Biochemist: The target is a head-tail connector protein from Pseudoalteromonas: MLVTTNQAKIQLEIEQDDDYYDEQIPDLIDRATGQVCGDIGRPIFETADQVPEQTEAPIILENLLPYETANLRTACLLQISSLFSNREVETDKPLNKNAAYTTAIKGFKRIIIG

The starting nanobody, numbered sequentially like the target, is: EVQLQASGGGLVQAGGSLRLSCAASGSGYRIYRGAWYRQSPGKERELVAKSVDGITTYADSVKGRFTISNDAAKNTVDLQMNSLKPEDTAVYYCNAKFETKSVFRASILDVWGQGTQVTVSS

Predicted starting complex, target first:
Amino acid sequence: MLVTTNQAKIQLEIEQDDDYYDEQIPDLIDRATGQVCGDIGRPIFETADQVPEQTEAPIILENLLPYETANLRTACLLQISSLFSNREVETDKPLNKNAAYTTAIKGFKRIIIG
Amino acid sequence: EVQLQASGGGLVQAGGSLRLSCAASGSGYRIYRGAWYRQSPGKERELVAKSVDGITTYADSVKGRFTISNDAAKNTVDLQMNSLKPEDTAVYYCNAKFETKSVFRASILDVWGQGTQVTVSS
Repeated sequence: MLVTTNQAKIQLEIEQDDDYYDEQIPDLIDRATGQVCGDIGRPIFETADQVPEQTEAPIILENLLPYETANLRTACLLQISSLFSNREVETDKPLNKNAAYTTAIKGFKRIIIG
Repeated sequence: EVQLQASGGGLVQAGGSLRLSCAASGSGYRIYRGAWYRQSPGKERELVAKSVDGITTYADSVKGRFTISNDAAKNTVDLQMNSLKPEDTAVYYCNAKFETKSVFRASILDVWGQGTQVTVSS
């Protein structure tokens, strides 16, 4: 798994024993991970045996180096923050222009030739 | 599906010790929060102890005597009860929150175990 519930709470500055958001956090994790997949143009899987045949450029978490996993997790956590803040109407920092986010996904982006 | 099985209850003399264990069945989930509650006849269920990633909270009446631990590798939530008193007599219930171990379809389950009787005699 890429992001745990506790890691999401730390990112959102929610106390670990505060369960008010526990019903929302799984959806935030799913939506954030989906946004990262869309931005990099590659699907993410836990293990190699989960990858469908003829899948182009999959990311397989079990094969990543620790720093690669940390970068991918950072991108997901930033998306979680963005989605959580935007549920309150306004954002003044578009994530696609965030340097930390852009750097975190840079090595994962799919290169399209042709 | 995930189920919790509580064990370790019984009869013990005051000053004695018991270890309660709560084991999760099922795959694809991990415990991120474990807790033990207790209920005496005629009273509401009360929190005894909880653990979230090693951060523990105890009821004032059990501080220094009880220790909660959860083991993510074994999917267990244990309660070590020392220096037991008659007022610790109750049905003890374990509770745990689980999260999926998958990349997508994240979910949280809040699961309760069956009660186990602890009786502390004078």

Structural biologist: All structures and outcomes here are computed predictions, with no experimental confirmation.

Biochemist: True or false: with p.Arg30Thr, predicted binding falls below the starting design's.

Structural biologist: False; it stays about the same. Arg30 in CDR1 only grazes target Met1 and Thr4, and threonine makes no lasting contact. Binder Asp53 loses its hydrogen bond to target Asn6, and binder Glu99 its packing against target Met1, at no evident cost. The starting design remains the baseline.

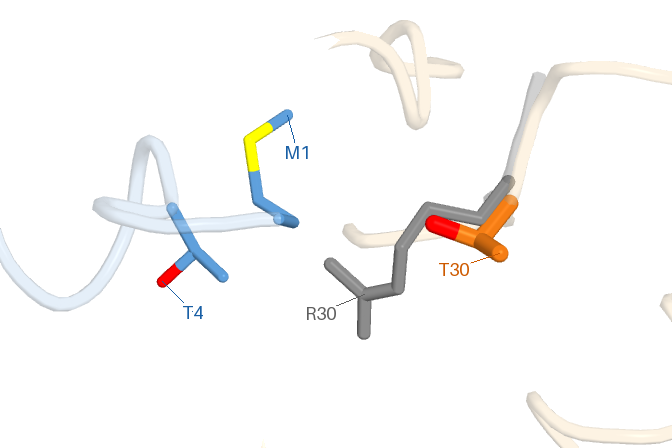
The p.Arg30Thr swap near target Met1 and Thr4, with the old side chain gray, the new one orange and target residues blue. These views use one predicted model apiece and draw its polar contacts as dashes; the text counts only contacts that most of the models share.

Biochemist: Is p.Arg105Asn + p.Ala106Leu predicted to bind worse than the baseline?

Structural biologist: No, better, and it becomes the baseline. Both CDR3 positions keep their backbone hydrogen bonds to target Asp30. Leucine, like alanine, rests against target Pro26 and Ile29, and may fill that hydrophobic patch more fully. Binder Tyr32 also gains a backbone hydrogen bond to target Asn6. Neither swap can be credited alone.

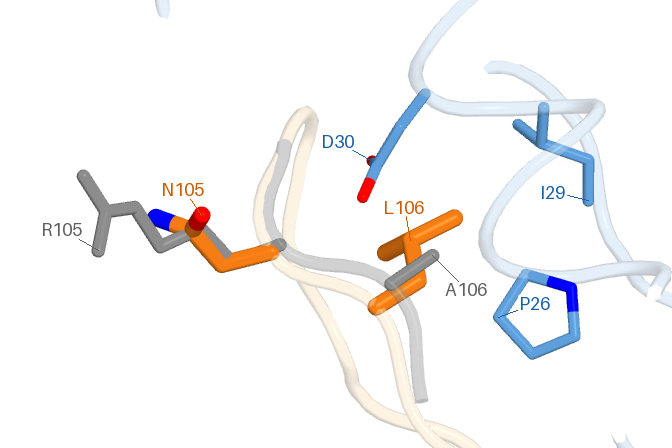
The p.Arg105Asn + p.Ala106Leu swaps beside target Pro26, Ile29 and Asp30.

Biochemist: Briefly: p.Arg30Pro + p.Leu106Tyr and predicted binding?

Structural biologist: Impairs it greatly, leaving no reliable pose. In the baseline, Arg30 touches target Met1 and Leu106 covers target Pro26 and Ile29. Proline could distort CDR1, or tyrosine's rigid ring could fit the patch poorly.

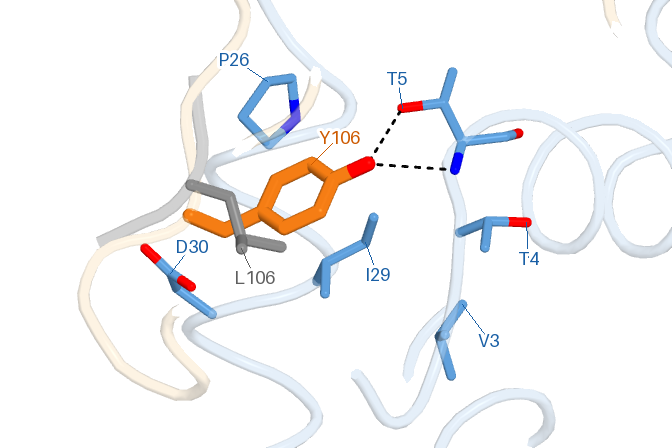
The p.Leu106Tyr swap near target Thr5, Pro26, Ile29 and Asp30.

Biochemist: Would p.Tyr32Gln + p.Arg33Lys make a stronger or a weaker candidate?

Structural biologist: Much weaker, the prediction suggests, and its placement is uncertain. Tyr32 in CDR1 normally lies against target Thr5 and hydrogen-bonds to target Asn6 and Asp22, whereas Arg33 just brushes target Asp17 and Asp19. Lysine preserves the charge, so I suspect the loss of tyrosine, though the pair cannot prove it.

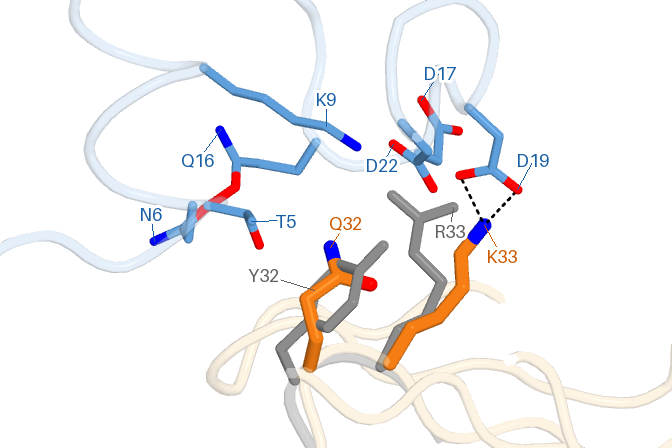
The p.Tyr32Gln + p.Arg33Lys swaps near target Thr5, Asn6, Asp17, Asp19 and Asp22.

Biochemist: Estimate whether p.Asn105Pro improves, impairs or maintains binding.

Structural biologist: Likely impairs it, by a wide margin. The backbone hydrogen bond to target Asp30 disappears, plausibly because proline has no amide hydrogen to donate. Neighboring binder Phe104 loses contact with target Gly34 and Cys37. A new salt bridge from binder Arg33 to target Asp19 does not compensate.

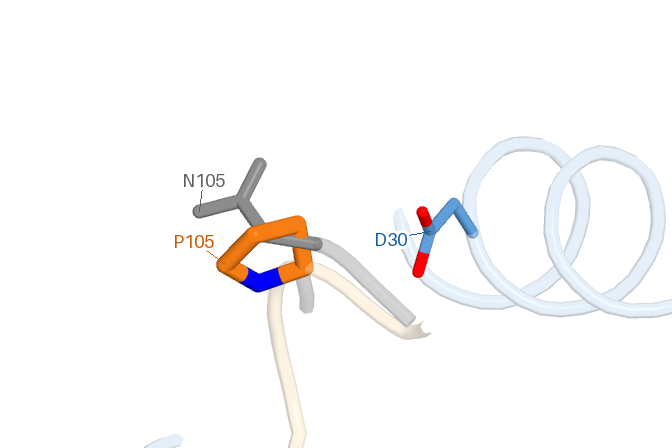
The p.Asn105Pro swap beside target Asp30.

Biochemist: Explain how p.Arg30Leu + p.Tyr32Asp + p.Phe104Val changes binding.

Structural biologist: It sharply erodes predicted binding, and no credible pose emerges. Phe104 in CDR3 lies along target Asp30, Thr33, Gly34 and Cys37, a helical surface that valine may be too small to cover. Aspartate at binder position 32 would face target Asp22, inviting repulsion. Arg30's contact with target Met1 is also at stake, so the blame cannot be divided.

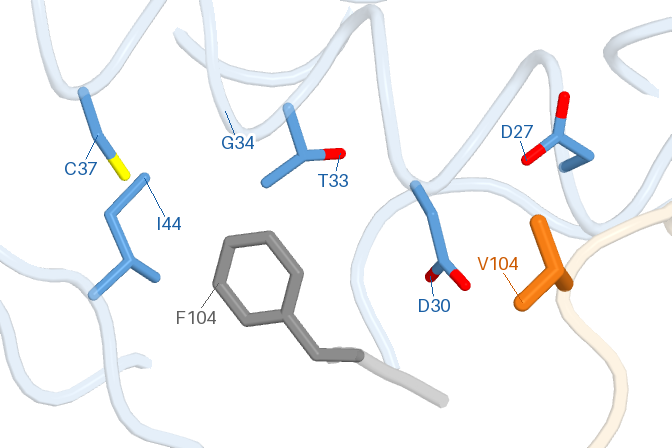
The p.Phe104Val swap overlaid on the baseline pose, near target Asp30, Thr33, Gly34 and Cys37.

Biochemist: True or false: with p.Arg33Asn + p.Glu99Phe, the nanobody is expected to bind less well than the baseline.

Structural biologist: True, far less well, with no dependable complex. Glu99 in CDR3 nestles against target Met1, Thr4 and Thr5, hydrogen-bonding to both the backbone and side chain of Thr5. A phenyl ring cannot supply those bonds. Asparagine also removes a positive charge near target Asp17 and Asp19, which may contribute.

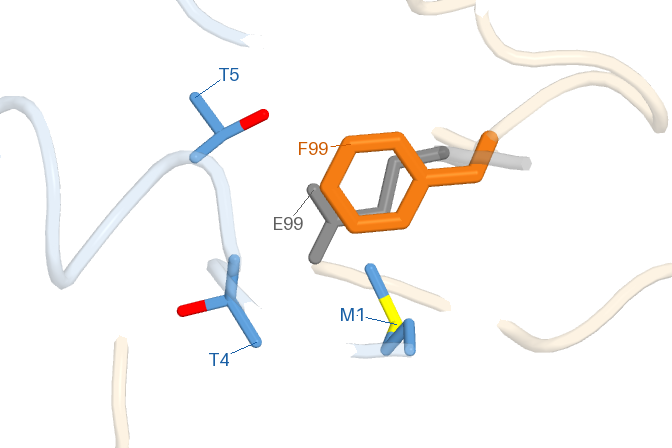
The p.Glu99Phe swap overlaid on the baseline pose, near target Met1, Thr4 and Thr5.

Biochemist: Is p.Ser102Leu + p.Leu106Ile worse than the baseline in the prediction?

Structural biologist: Yes, it is worse. Position 102 in CDR3 scarcely reaches the target with either residue. Ile106 still meets target Pro26 and Ile29 but loses the backbone hydrogen bond to target Asp30. Branching so close to the main chain may shift the loop, although the other swap could share responsibility.

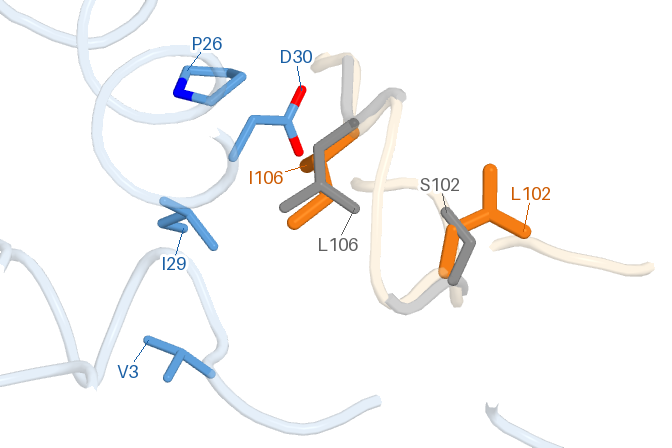
The p.Ser102Leu + p.Leu106Ile swaps, with target Val3, Pro26, Ile29 and Asp30.

Biochemist: Briefly: p.Glu99Gly and expected binding?

Structural biologist: Impairs it severely, and the nanobody has no convincing placement. This single swap shows that Glu99 matters in its own right. Glycine has no side chain to pack against target Met1 and Thr4 or bond to Thr5, and it may also loosen CDR3.

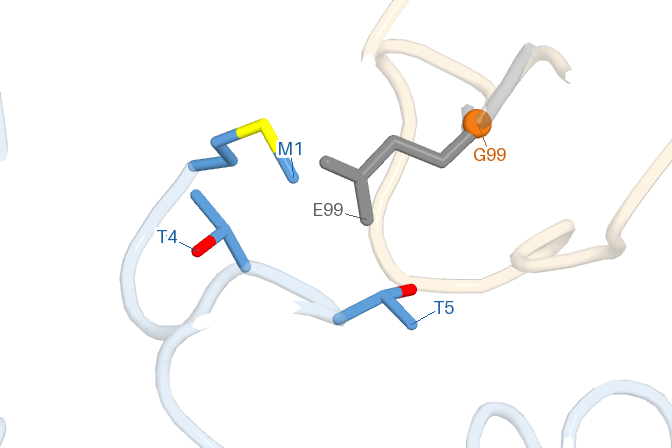
The p.Glu99Gly swap overlaid on the baseline pose, near target Met1, Thr4 and Thr5.

Biochemist: Would p.Arg33Tyr + p.Ser102Ala + p.Val103Pro be a stronger or a weaker candidate?

Structural biologist: Far weaker by prediction, without a trustworthy pose. Arg33 and Ser102 make only glancing contacts, but Val103 in CDR3 sits against target Ile44, Phe45, Glu46 and Leu61. Proline might bend the loop away from that largely hydrophobic site, though the other swaps are not cleared.

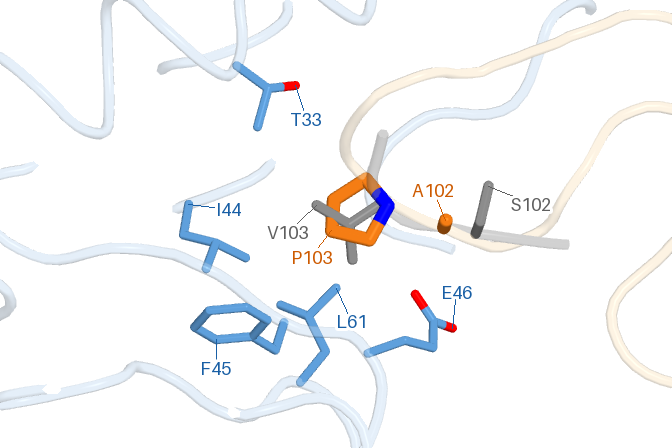
The p.Ser102Ala + p.Val103Pro swaps near target Ile44, Phe45, Glu46 and Leu61.

Biochemist: What is your estimate for p.Val103Ser + p.Leu106Pro: improved, impaired or maintained binding?

Structural biologist: Likely much impaired, and the pose is unresolved. Small, polar serine is a poor substitute for valine against target Ile44 and Phe45, while proline at 106 cannot donate a backbone hydrogen bond to target Asp30. Either could be enough.

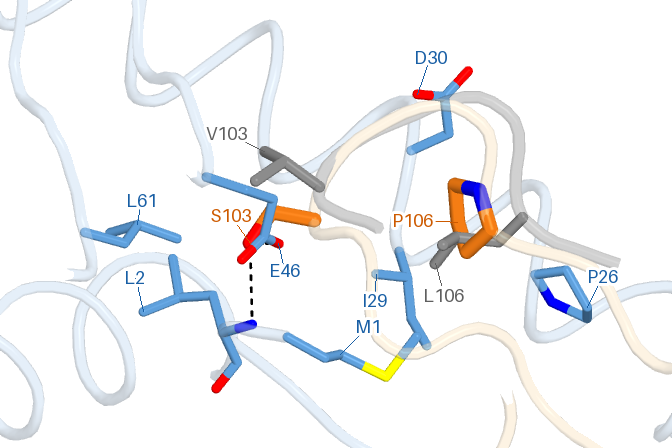
The p.Val103Ser + p.Leu106Pro swaps, with target Pro26, Ile29, Asp30, Glu46 and Leu61.

Biochemist: What does p.Ile108Gln do to binding?

Structural biologist: It leaves predicted binding about as is. Ile108 in CDR3 leans on target Asp22 and Pro26. Glutamine keeps that packing and adds hydrogen bonds to target Thr5 and the backbone of Asp22. The cost of shedding water from its amide may offset them. The baseline keeps isoleucine.

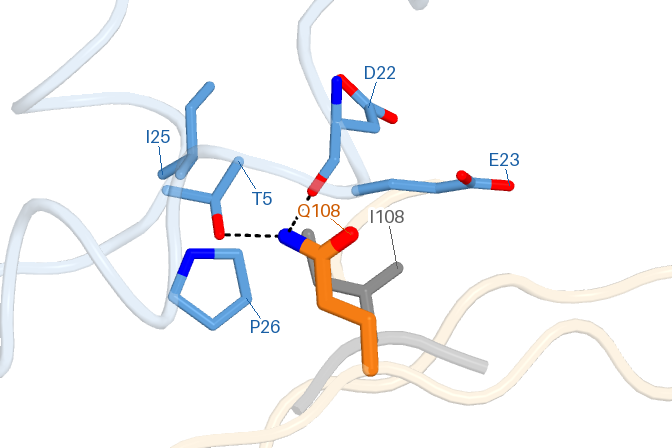
The p.Ile108Gln swap near target Thr5, Asp22 and Pro26.

Biochemist: True or false: with p.Glu99Gln, the nanobody no longer matches the baseline's predicted binding.

Structural biologist: True, it falls far short. Yet glutamine retains glutamate's packing and its hydrogen bonds to target Thr5, so the local contacts do not explain the drop. Farther away, binder Tyr32 and Asp53 lose their hydrogen bonds to target Asn6. Every replacement so far at 99 is neutral, which suggests the negative charge matters.

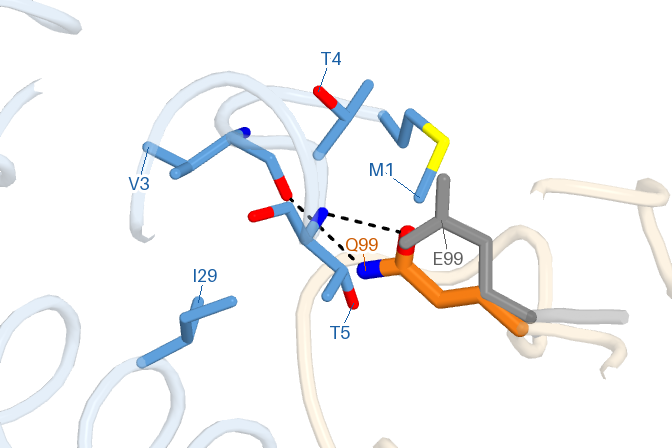
The p.Glu99Gln swap near target Met1, Thr4 and Thr5.

Biochemist: Is p.Arg33Lys + p.Val52Ile + p.Leu106Arg expected to bind worse than the baseline?

Structural biologist: No, far better, and all three swaps enter the baseline. Lys33 forms a salt bridge with target Asp19, which arginine hardly reached. In CDR2, Ile52 extends valine's packing from target Gln16 to Asp17. Arg106 preserves the contacts with target Pro26, Ile29 and Asp30 and adds a hydrogen bond to the backbone of target Val3. Its long stem can pack like leucine while its positive tip suits an acidic neighborhood. No swap is isolated, but Lys33's presence here reinforces my suspicion about p.Tyr32Gln.

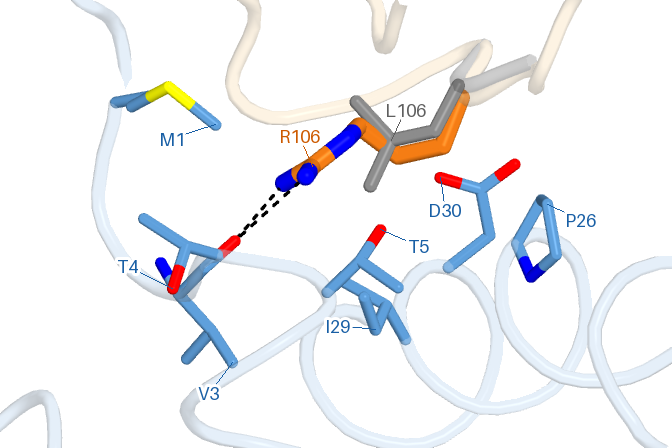
The p.Leu106Arg swap near target Val3, Pro26, Ile29 and Asp30.

Biochemist: Briefly: p.Asp53Asn + p.Glu99Tyr + p.Ser107Phe and modelled binding?

Structural biologist: Impairs it heavily, with no reliable docking position. Asp53 in CDR2 normally hydrogen-bonds to target Asn6, and Ser107 in CDR3 just skims target Pro26. Losing Glu99 beside target Thr5 is the likeliest cause, given the single swaps there, so we learn little about the other positions.

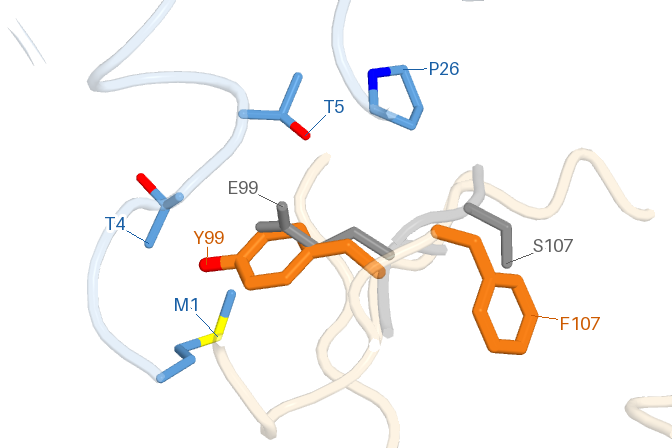
The p.Glu99Tyr + p.Ser107Phe swaps overlaid on the baseline pose, near target Met1, Thr4, Thr5 and Pro26.

Biochemist: Would p.Tyr32Phe + p.Arg106Pro give a stronger or a weaker candidate?

Structural biologist: A much weaker one is predicted, and its pose is uncertain. Phenylalanine lacks the hydroxyl for bonding to target Asp22. Proline gives up both arginine's reach to target Val3 and the backbone amide facing target Asp30. Either loss could account for it.

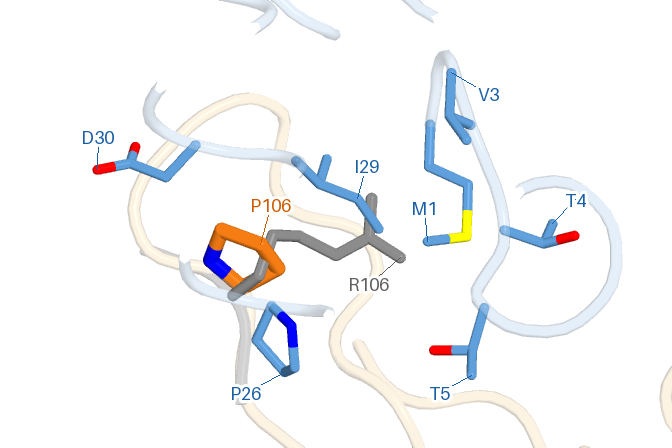
The p.Arg106Pro swap near target Val3, Pro26, Ile29 and Asp30.

Biochemist: Estimate whether p.Ile108Asn improves, impairs or maintains binding.

Structural biologist: Likely improves it, so the swap stays. Isoleucine only packs against target Thr5, Asp22 and Pro26. Asparagine keeps the Pro26 contact and hydrogen-bonds to Thr5 and the backbone of Asp22. Binder Tyr32 gains packing against target Asp22, while binder Lys97 loses its salt bridge to it. Glutamine made the same hydrogen bonds without benefit, so they cannot be the whole explanation. The shorter side chain may fit better, but the baseline also differs.

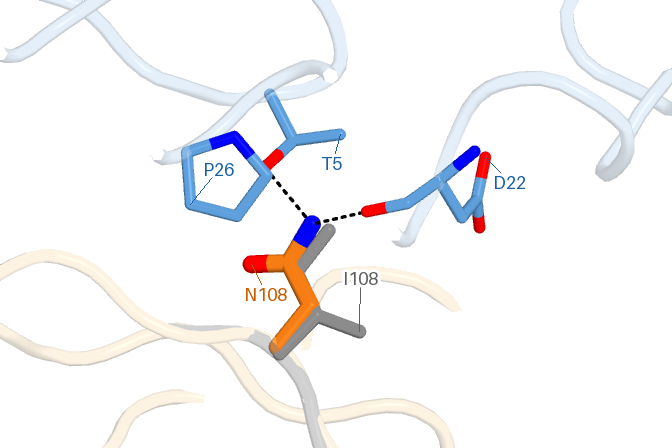
The p.Ile108Asn swap near target Thr5, Asp22 and Pro26.

Biochemist: Which design is best overall?

Structural biologist: The one carrying p.Arg33Lys + p.Val52Ile + p.Arg105Asn + p.Ala106Arg + p.Ile108Asn. It has a confidently modelled interface and is predicted to bind far better than the starting nanobody: EVQLQASGGGLVQAGGSLRLSCAASGSGYRIYKGAWYRQSPGKERELVAKSIDGITTYADSVKGRFTISNDAAKNTVDLQMNSLKPEDTAVYYCNAKFETKSVFNRSNLDVWGQGTQVTVSS

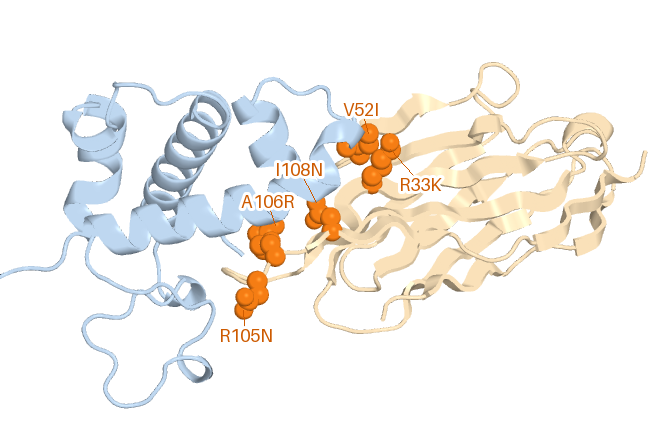
The final complex, with the target pale blue, the binder pale orange and side chains that differ from the start as orange spheres.

Biochemist: What does this target want from a binder?

Structural biologist: The predictions favor a CDR3 with glutamate at 99 against target Thr5, hydrophobic Val103 against target Ile44 and Phe45, and aromatic Phe104 over target Thr33, Gly34 and Cys37. Binder positions 105 and 106 should keep their backbone hydrogen bonds to target Asp30, with arginine at 106 reaching target Val3. At 108, they favor asparagine's short amide.

For the target's acidic stretch, the favored design offers Lys50 to Asp17, Lys33 and Lys97 to Asp19, and Tyr32 to Asp22, with its Ile52 packing alongside and its Asp53 bonding to target Asn6.

The clearest things to avoid are replacing Glu99, even with glutamine, and putting proline at 105. The predictions also disfavor proline at 103 or 106, tyrosine or isoleucine at 106, and replacing Tyr32 or Phe104, though that evidence comes only from combined swaps.